Designing a minibinder against a DUF1330 domain-containing protein

The target is a DUF1330 domain-containing protein from Actinomycetes.

Target sequence: MHYVIFTRTDQTPDAELGHYLANVGATLDPFYGRLLTFGEPERLEGETRYTRTALLEFPTEDDARAWYRSPAYQELVHWRTQALGHSVDINLLTGAAA

Starting binder sequence: DEAFFAGLTLEQAKGFLRDEPGFTAETFERMRSYYVGRAEDEEEAEAYEEFFRAARNQWDFFRAVLQETPDEEEREAFIEAFAEAVLDLLNR

Structure prediction before any mutation:
Amino acid sequence: MHYVIFTRTDQTPDAELGHYLANVGATLDPFYGRLLTFGEPERLEGETRYTRTALLEFPTEDDARAWYRSPAYQELVHWRTQALGHSVDINLLTGAAA
Amino acid sequence: DEAFFAGLTLEQAKGFLRDEPGFTAETFERMRSYYVGRAEDEEEAEAYEEFFRAARNQWDFFRAVLQETPDEEEREAFIEAFAEAVLDLLNR
Repeated sequence: MHYVIFTRTDQTPDAELGHYLANVGATLDPFYGRLLTFGEPERLEGETRYTRTALLEFPTEDDARAWYRSPAYQELVHWRTQALGHSVDINLLTGAAA
Repeated sequence: DEAFFAGLTLEQAKGFLRDEPGFTAETFERMRSYYVGRAEDEEEAEAYEEFFRAARNQWDFFRAVLQETPDEEEREAFIEAFAEAVLDLLNR
């Protein structure tokens, strides 16, 4: 499995991201993506306070990349960028089990 | 539920989402199985499968965000945004 992790440190309320959060789930289906978790992570170690972390799961790396580049998701990226600016980090990870 | 979604207004969709905190993965699976099992042919059955798969992703995000949103005013703002997204999806 492959994973896309979202992290941010800004204090923007989820309601201000409502359009993005309400529509992102529908963009995952053509690529078999799933939400594994969303929320404020508990900091167990380190100095950075993350306000939100989301984790998506995809069957393949190509599915995750195609999803990210899809027109439907990129429309939401454009909208999200105006709302969040540059505070969101998005990273693609390969799962340990193949 | 197909007939329920036809002609929904924004206020009806908001009311439904506000009242469904107990909507579970088990309930979702029962609805999927019911509609797929009553499909007239394979094409209709596959359409129901695709719909419930997409609806499940939408619902998972809805619940996850609400769990992180204790403030009533913020919860209502998100319910409205999600209802708008659901109506947009149904009207495509």

Every structure here is generated by a model, and every effect on binding is predicted from those structures rather than measured.

Mutant 1. The binder's E68, in helix 4, rests against target F38 and G39 and hydrogen-bonds to the backbone of target E40. In helix 5, F82 and A85 both meet target A22. Is the E68S, F82Y, A85Q mutant expected to bind better or worse than the parent sequence, here the starting binder? Prediction: worse. It finds no reliable placement on the target. Serine may be too short to reach the backbone, or the larger polar groups may crowd A22.

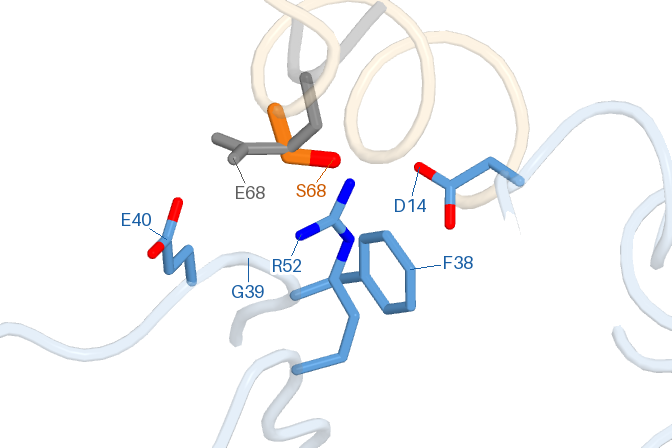
E68S near target F38, G39 and E40, with the old side chain gray, the new one orange and target residues blue. The close-ups each come from a single predicted structure, whose polar contacts are dashed; some don't hold up in repeat predictions, and the text doesn't count them.

Mutant 2. Binder F61 lies against target V24, G25, L28 and L35, and binder F78 against target G18 and L21. Binder E50 and D60 only graze target D29 and L35, respectively. Is predicted binding gained or reduced with E50I, D60V, F61Y and F78V? Prediction: reduced. The model cannot settle on a bound arrangement. A hydroxyl may suit the nonpolar patch around F61 poorly, though any of the replacements could be responsible.

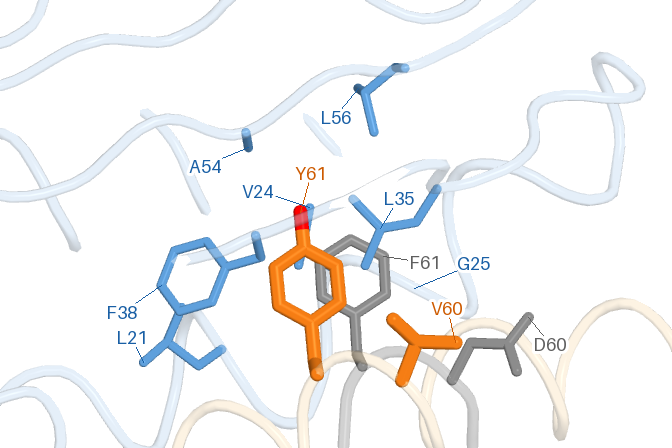
F61Y and D60V near target V24, G25, L35 and F38.

Mutant 3. Binder V65 nestles among target D14, L21 and F38, while binder A85 faces target A22. Do V65I and A85K represent an improvement in modelled binding? Prediction: no, a regression. The docking becomes uncertain. Both side chains grow, so one or both sites may be short of room.

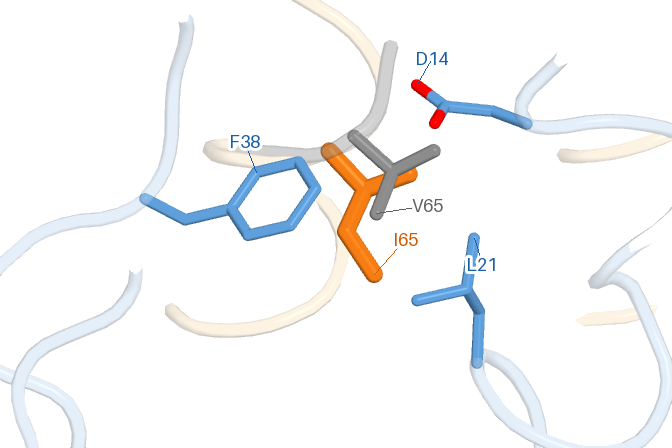
V65I beside target D14, L21 and F38.

Mutant 4. Binder N57 touches target G25 and hydrogen-bonds to the backbone of target G33. Binder A54 brushes target D29, while binder A64 and A81 meet target F38 and G18, respectively. Is the A54G, N57K, A64E, A81G version a better predicted binder than the parent sequence? Prediction: no, a much poorer one, with no dependable bound structure. Glycines could loosen the binder's helices, and glutamate brings a charge to a nonpolar contact.

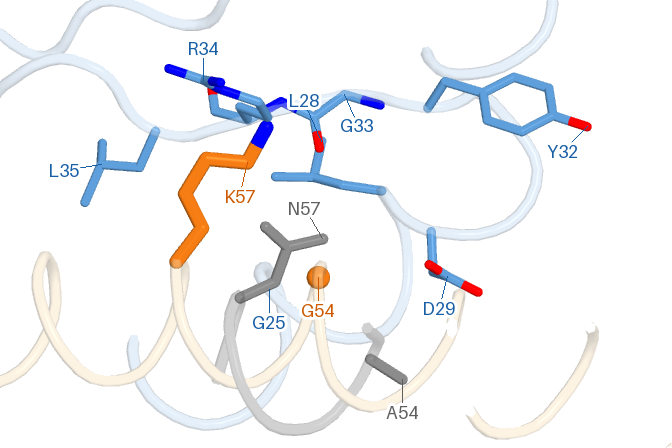
N57K and A54G near target G25, D29 and G33, with the mutant laid onto the parent's pose.

Mutant 5. The binder's F61, F78 and F82 cover a stretch of target helix that includes G18, L21, A22, V24 and G25. True or false: F61N, F78M and F82R strengthen computed binding. Prediction: false; it gets far weaker. No convincing complex emerges. Trading aromatic rings for polar asparagine and charged arginine probably removes much of the nonpolar surface holding the proteins together.

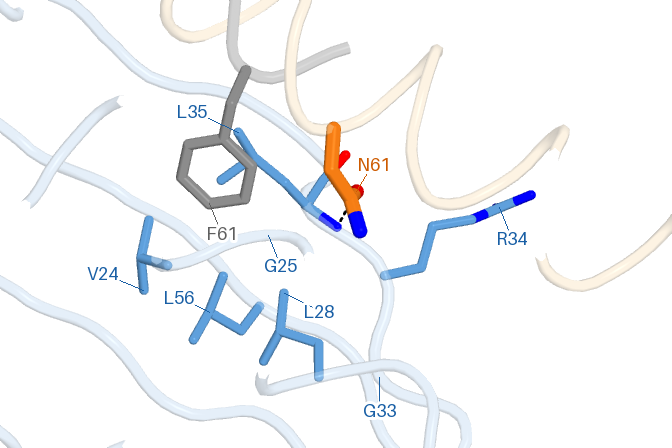
F61N near target V24, G25, L28 and L35.

Mutant 6. Binder N57 and E68 hydrogen-bond to the target backbone at G33 and E40, binder D60 skims target L35, and binder F82 covers target A22. Going by the model, would you keep or drop N57Y, D60M, E68H and F82V? Prediction: drop them; binding suffers badly. The binder has no well-defined position. Rings at 57 and 68 may be unable to reproduce the backbone bonds, while valine offers less surface than phenylalanine.

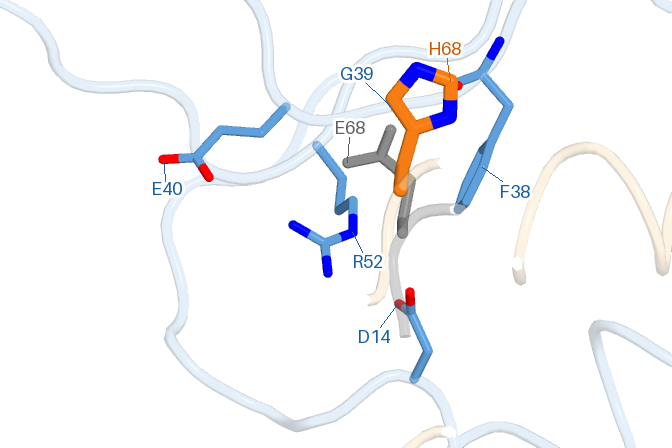
E68H near target F38, G39, E40 and R52.

Mutant 7. In binder helix 5, E74 contacts target A15, A77 just reaches it, and F78 sits against target G18 and L21. Binder N57 adjoins target G25. Should N57E, E74R, A77S and F78Y bind better or worse in the model? Prediction: far worse. The placement is again unreliable. Glutamate at 57 could be repelled by target D29, and tyrosine adds a polar group beside target L21.

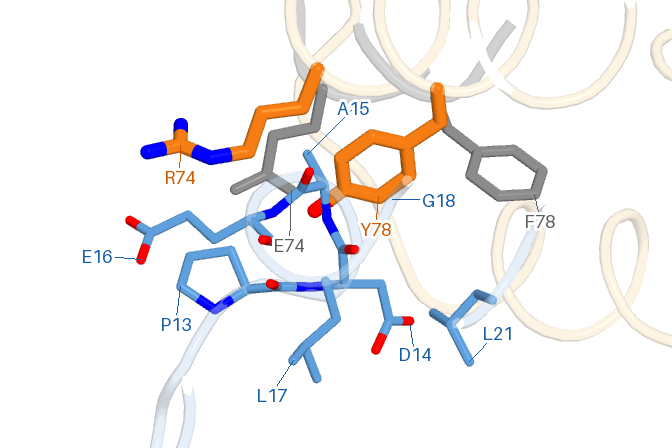
F78Y and E74R near target A15, G18 and L21, with the mutant superimposed on the parent's pose.

Mutant 8. Binder N57 touches target G25, V65 meets target D14, L21 and F38, E74 meets target A15, and F82 meets target A22. Is predicted binding gained or reduced with N57E, V65A, E74A and F82Y? Prediction: greatly reduced. No trustworthy arrangement appears. Alanine at 65 may leave a gap. N57E and F82Y each recur from an earlier losing mutant, but neither is tested alone.

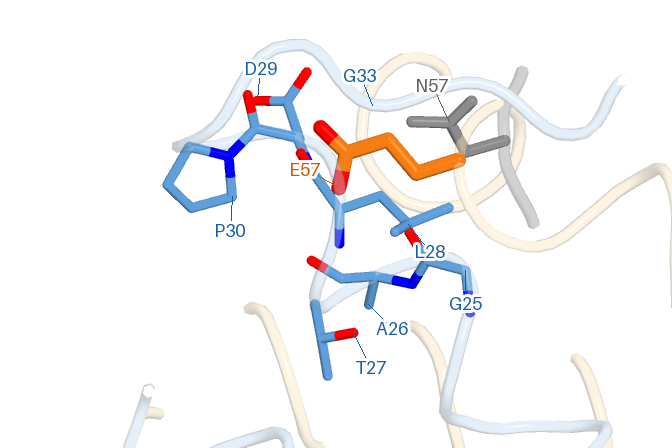
N57E near target G25, L28 and D29, with the mutant overlaid on the parent's pose.

Mutant 9. Binder R53 forms a salt bridge with target D29. Binder F61 lies by target V24 and L35, E68 by target F38, and F82 by target A22. Do R53K, F61Y, E68P and F82R improve modelled binding? Prediction: no, a large regression. The complex cannot be placed with confidence. Lysine preserves the charge, so likelier causes include proline distorting helix 4 and arginine disrupting a nonpolar contact.

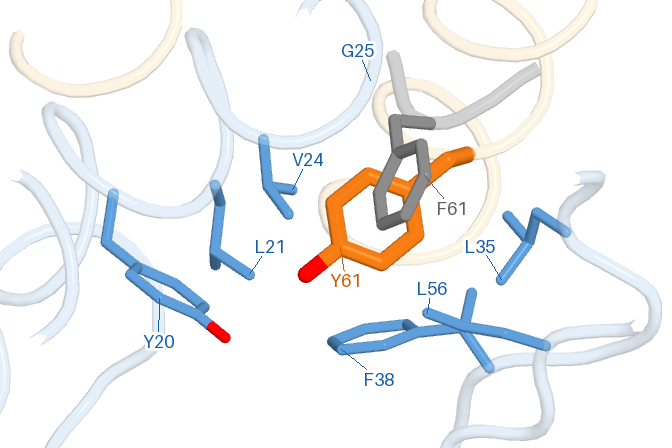
F61Y near target L21, V24 and L35, with the mutant set onto the parent's pose.

Mutant 10. Binder A54 grazes target D29, N57 and E68 bond to the target backbone, and F78 covers target G18 and L21. Is the A54Q, N57S, E68Q, F78L version the better predicted binder? Prediction: yes, and it becomes the parent sequence. Q54 reaches target D29, S57 makes no lasting contact, and L78 shifts to target D14 and A15. Q68 retains glutamate's contacts and adds a hydrogen bond from its backbone to target R52. Binder F61 and F62 also gain contacts, while some others slip. Neutral amides may suit the acidic surroundings of target D29 and E40, although the credit belongs to the set.

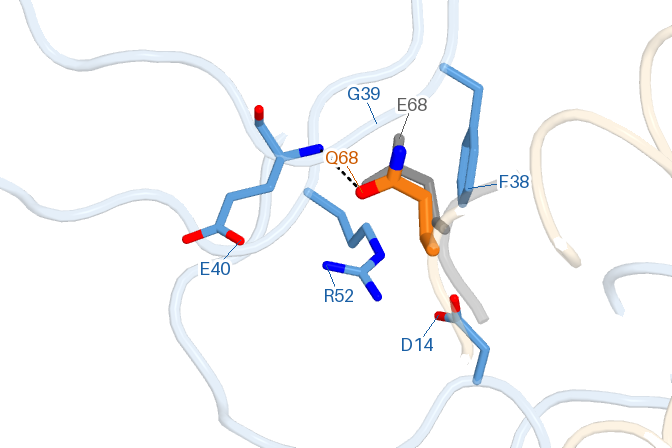
E68Q beside target F38, G39, E40 and R52.

Mutant 11. Binder Q54 now leans on target D29, F61 contacts target L21, V24, L35 and F38, and A64 skims target F38. True or false: Q54E, F61Y and A64G strengthen computed binding. Prediction: false; it weakens. Y61 hydrogen-bonds to the backbone of target L21, but E54 sets a negative charge beside target D29, and G64 loses touch with the target. Binder Q68 loses its hydrogen bonds, and binder E74 approaches target D14. Repulsion between acids plausibly contributes.

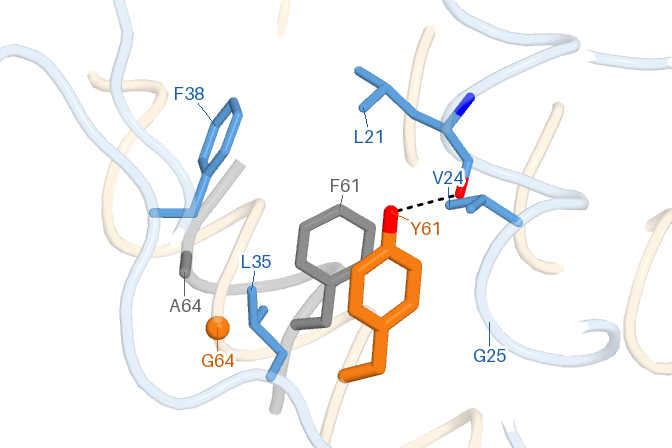
F61Y and A64G near target L21, V24, L35 and F38.

Mutant 12. Binder D41 sits in a loop with no regular target contact, while Q58 lightly touches target A22, G25, A26 and D29. Would you keep or drop D41S and Q58G on the model's advice? Prediction: keep them; binding improves, giving a new parent sequence. S41 stays off the interface and G58 only brushes target G25. Binder S57 and F61 now meet target G25, and S57 hydrogen-bonds to target D29, though F61 and F62 give up their recently gained contacts. Removing a side chain may let the helices settle closer.

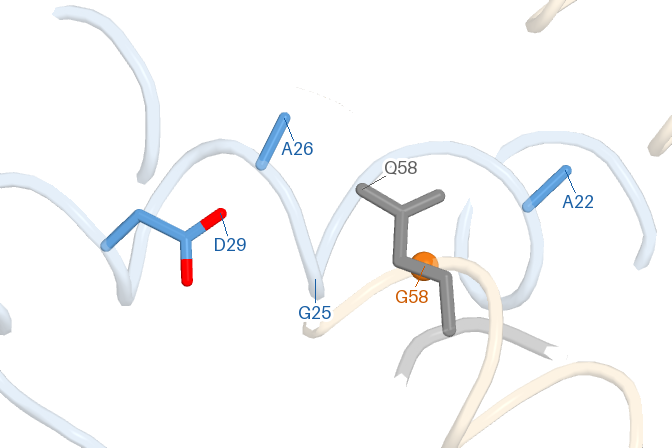
Q58G opposite target A22, G25, A26 and D29.

Mutant 13. Binder A13 in helix 2 and G37 in helix 3 make no consistent target contact, and A77 just reaches target A15. Are A13L, G37A and A77I expected to bind better or worse? Prediction: better, so all are carried forward. I77 rests firmly against target A15, probably adding useful nonpolar surface. L13 and A37 remain off the interface but could help by steadying the binder's fold.

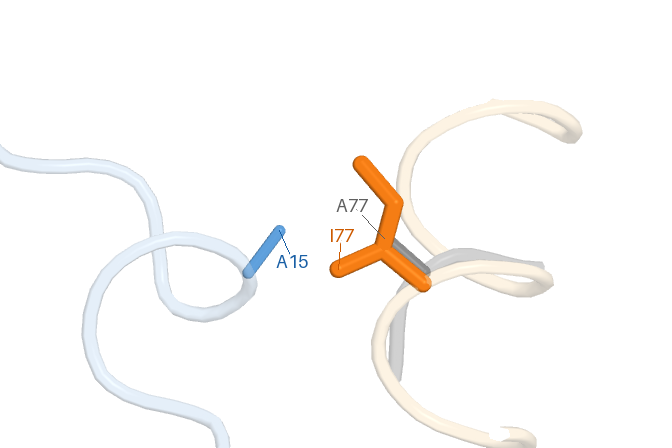
A77I beside target A15.

Mutant 14. Binder A81 faces target G18, while binder D19, F51 and D88 have no persistent target partners. Is predicted binding gained or reduced with D19Q, F51M, A81H and D88R? Prediction: gained, and this becomes the parent sequence. H81 spans target G18 and H19, R88 grazes target H19 and N23, and Q19 and M51 stay clear. Binder Q54 regains target D29, S57 switches its hydrogen bond to the backbone of target G25, and D60 loses contact with target L35. Target G18 has no side chain, which may leave room for the histidine ring.

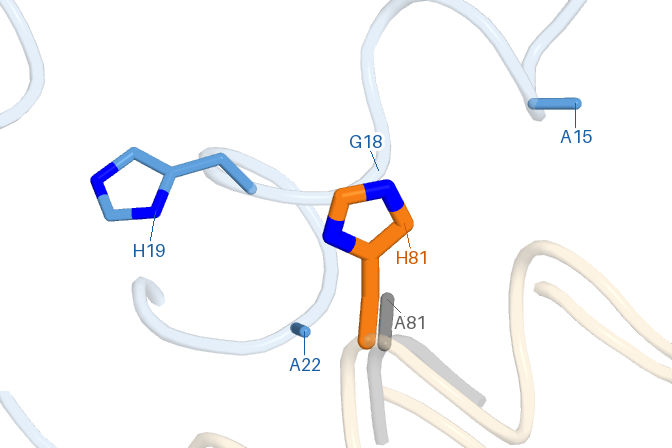
A81H near target G18, H19 and A22.

Mutant 15. Binder F62 lies against target A22, whereas L8 in a loop and E44 in helix 4 make no steady contact. Do L8A, E44D and F62M represent an improvement in modelled binding? Prediction: no, a large regression. M62 touches both target L21 and A22, binder Q54 leaves target D29, and binder S57 bonds to D29 instead of G25. These modest shifts do not explain so large a drop; the binder's own fold may suffer.

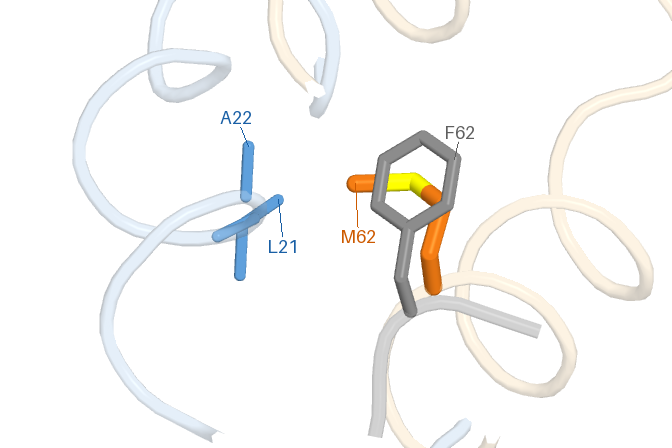
F62M beside target L21 and A22.

Mutant 16. Binder R53 now only skims target D29, Q54 rests on it, and V65 fits against target L21 and F38. Is the R53D, Q54W, V65W version a better predicted binder than the parent sequence? Prediction: no, a far poorer one. No reliable bound structure remains. Aspartate could repel target D29, and the tryptophans may be too bulky.

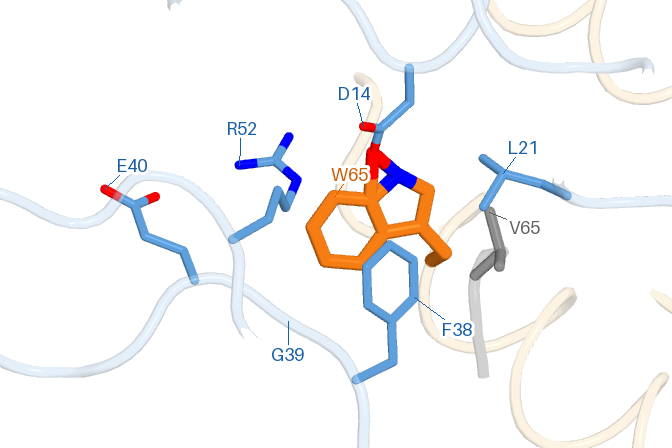
V65W near target D14, L21 and F38.

The best design is mutant 14, which carries the replacements from mutants 10, 12, 13 and 14. It is predicted to bind far better than the starting binder, with a confidently modelled interface.

Final binder sequence: DEAFFAGLTLEQLKGFLRQEPGFTAETFERMRSYYVARAESEEEAEAYEEMFRQARSGWDFFRAVLQQTPDEEEREILIEHFAEAVLRLLNR

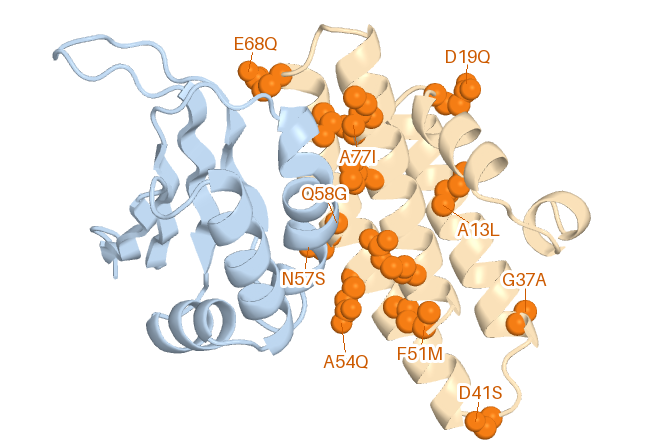
The final complex, with the target pale blue, the binder pale orange and side chains that differ from the start as orange spheres.

The predictions favor a largely nonpolar face built from binder helices 4 and 5. Its center is phenylalanine at 61 against target V24, G25 and L35, with a compact valine at 65 against target L21 and F38. Binder F62, F82 and A85 surround target A22. Binder E74, I77 and L78 cover target A15, and H81 extends over target G18 and H19. At the edges, the predictions favor neutral glutamines at binder 54 and 68, beside target D29 and F38, and small residues at 57 and 58, opposite target G25.

They disfavor acids near target D29, polar replacements for binder F61 or F82, resizing V65, and proline at 68. Because every mutant combines replacements, these preferences are inferred from groups, and no single replacement is shown to be decisive.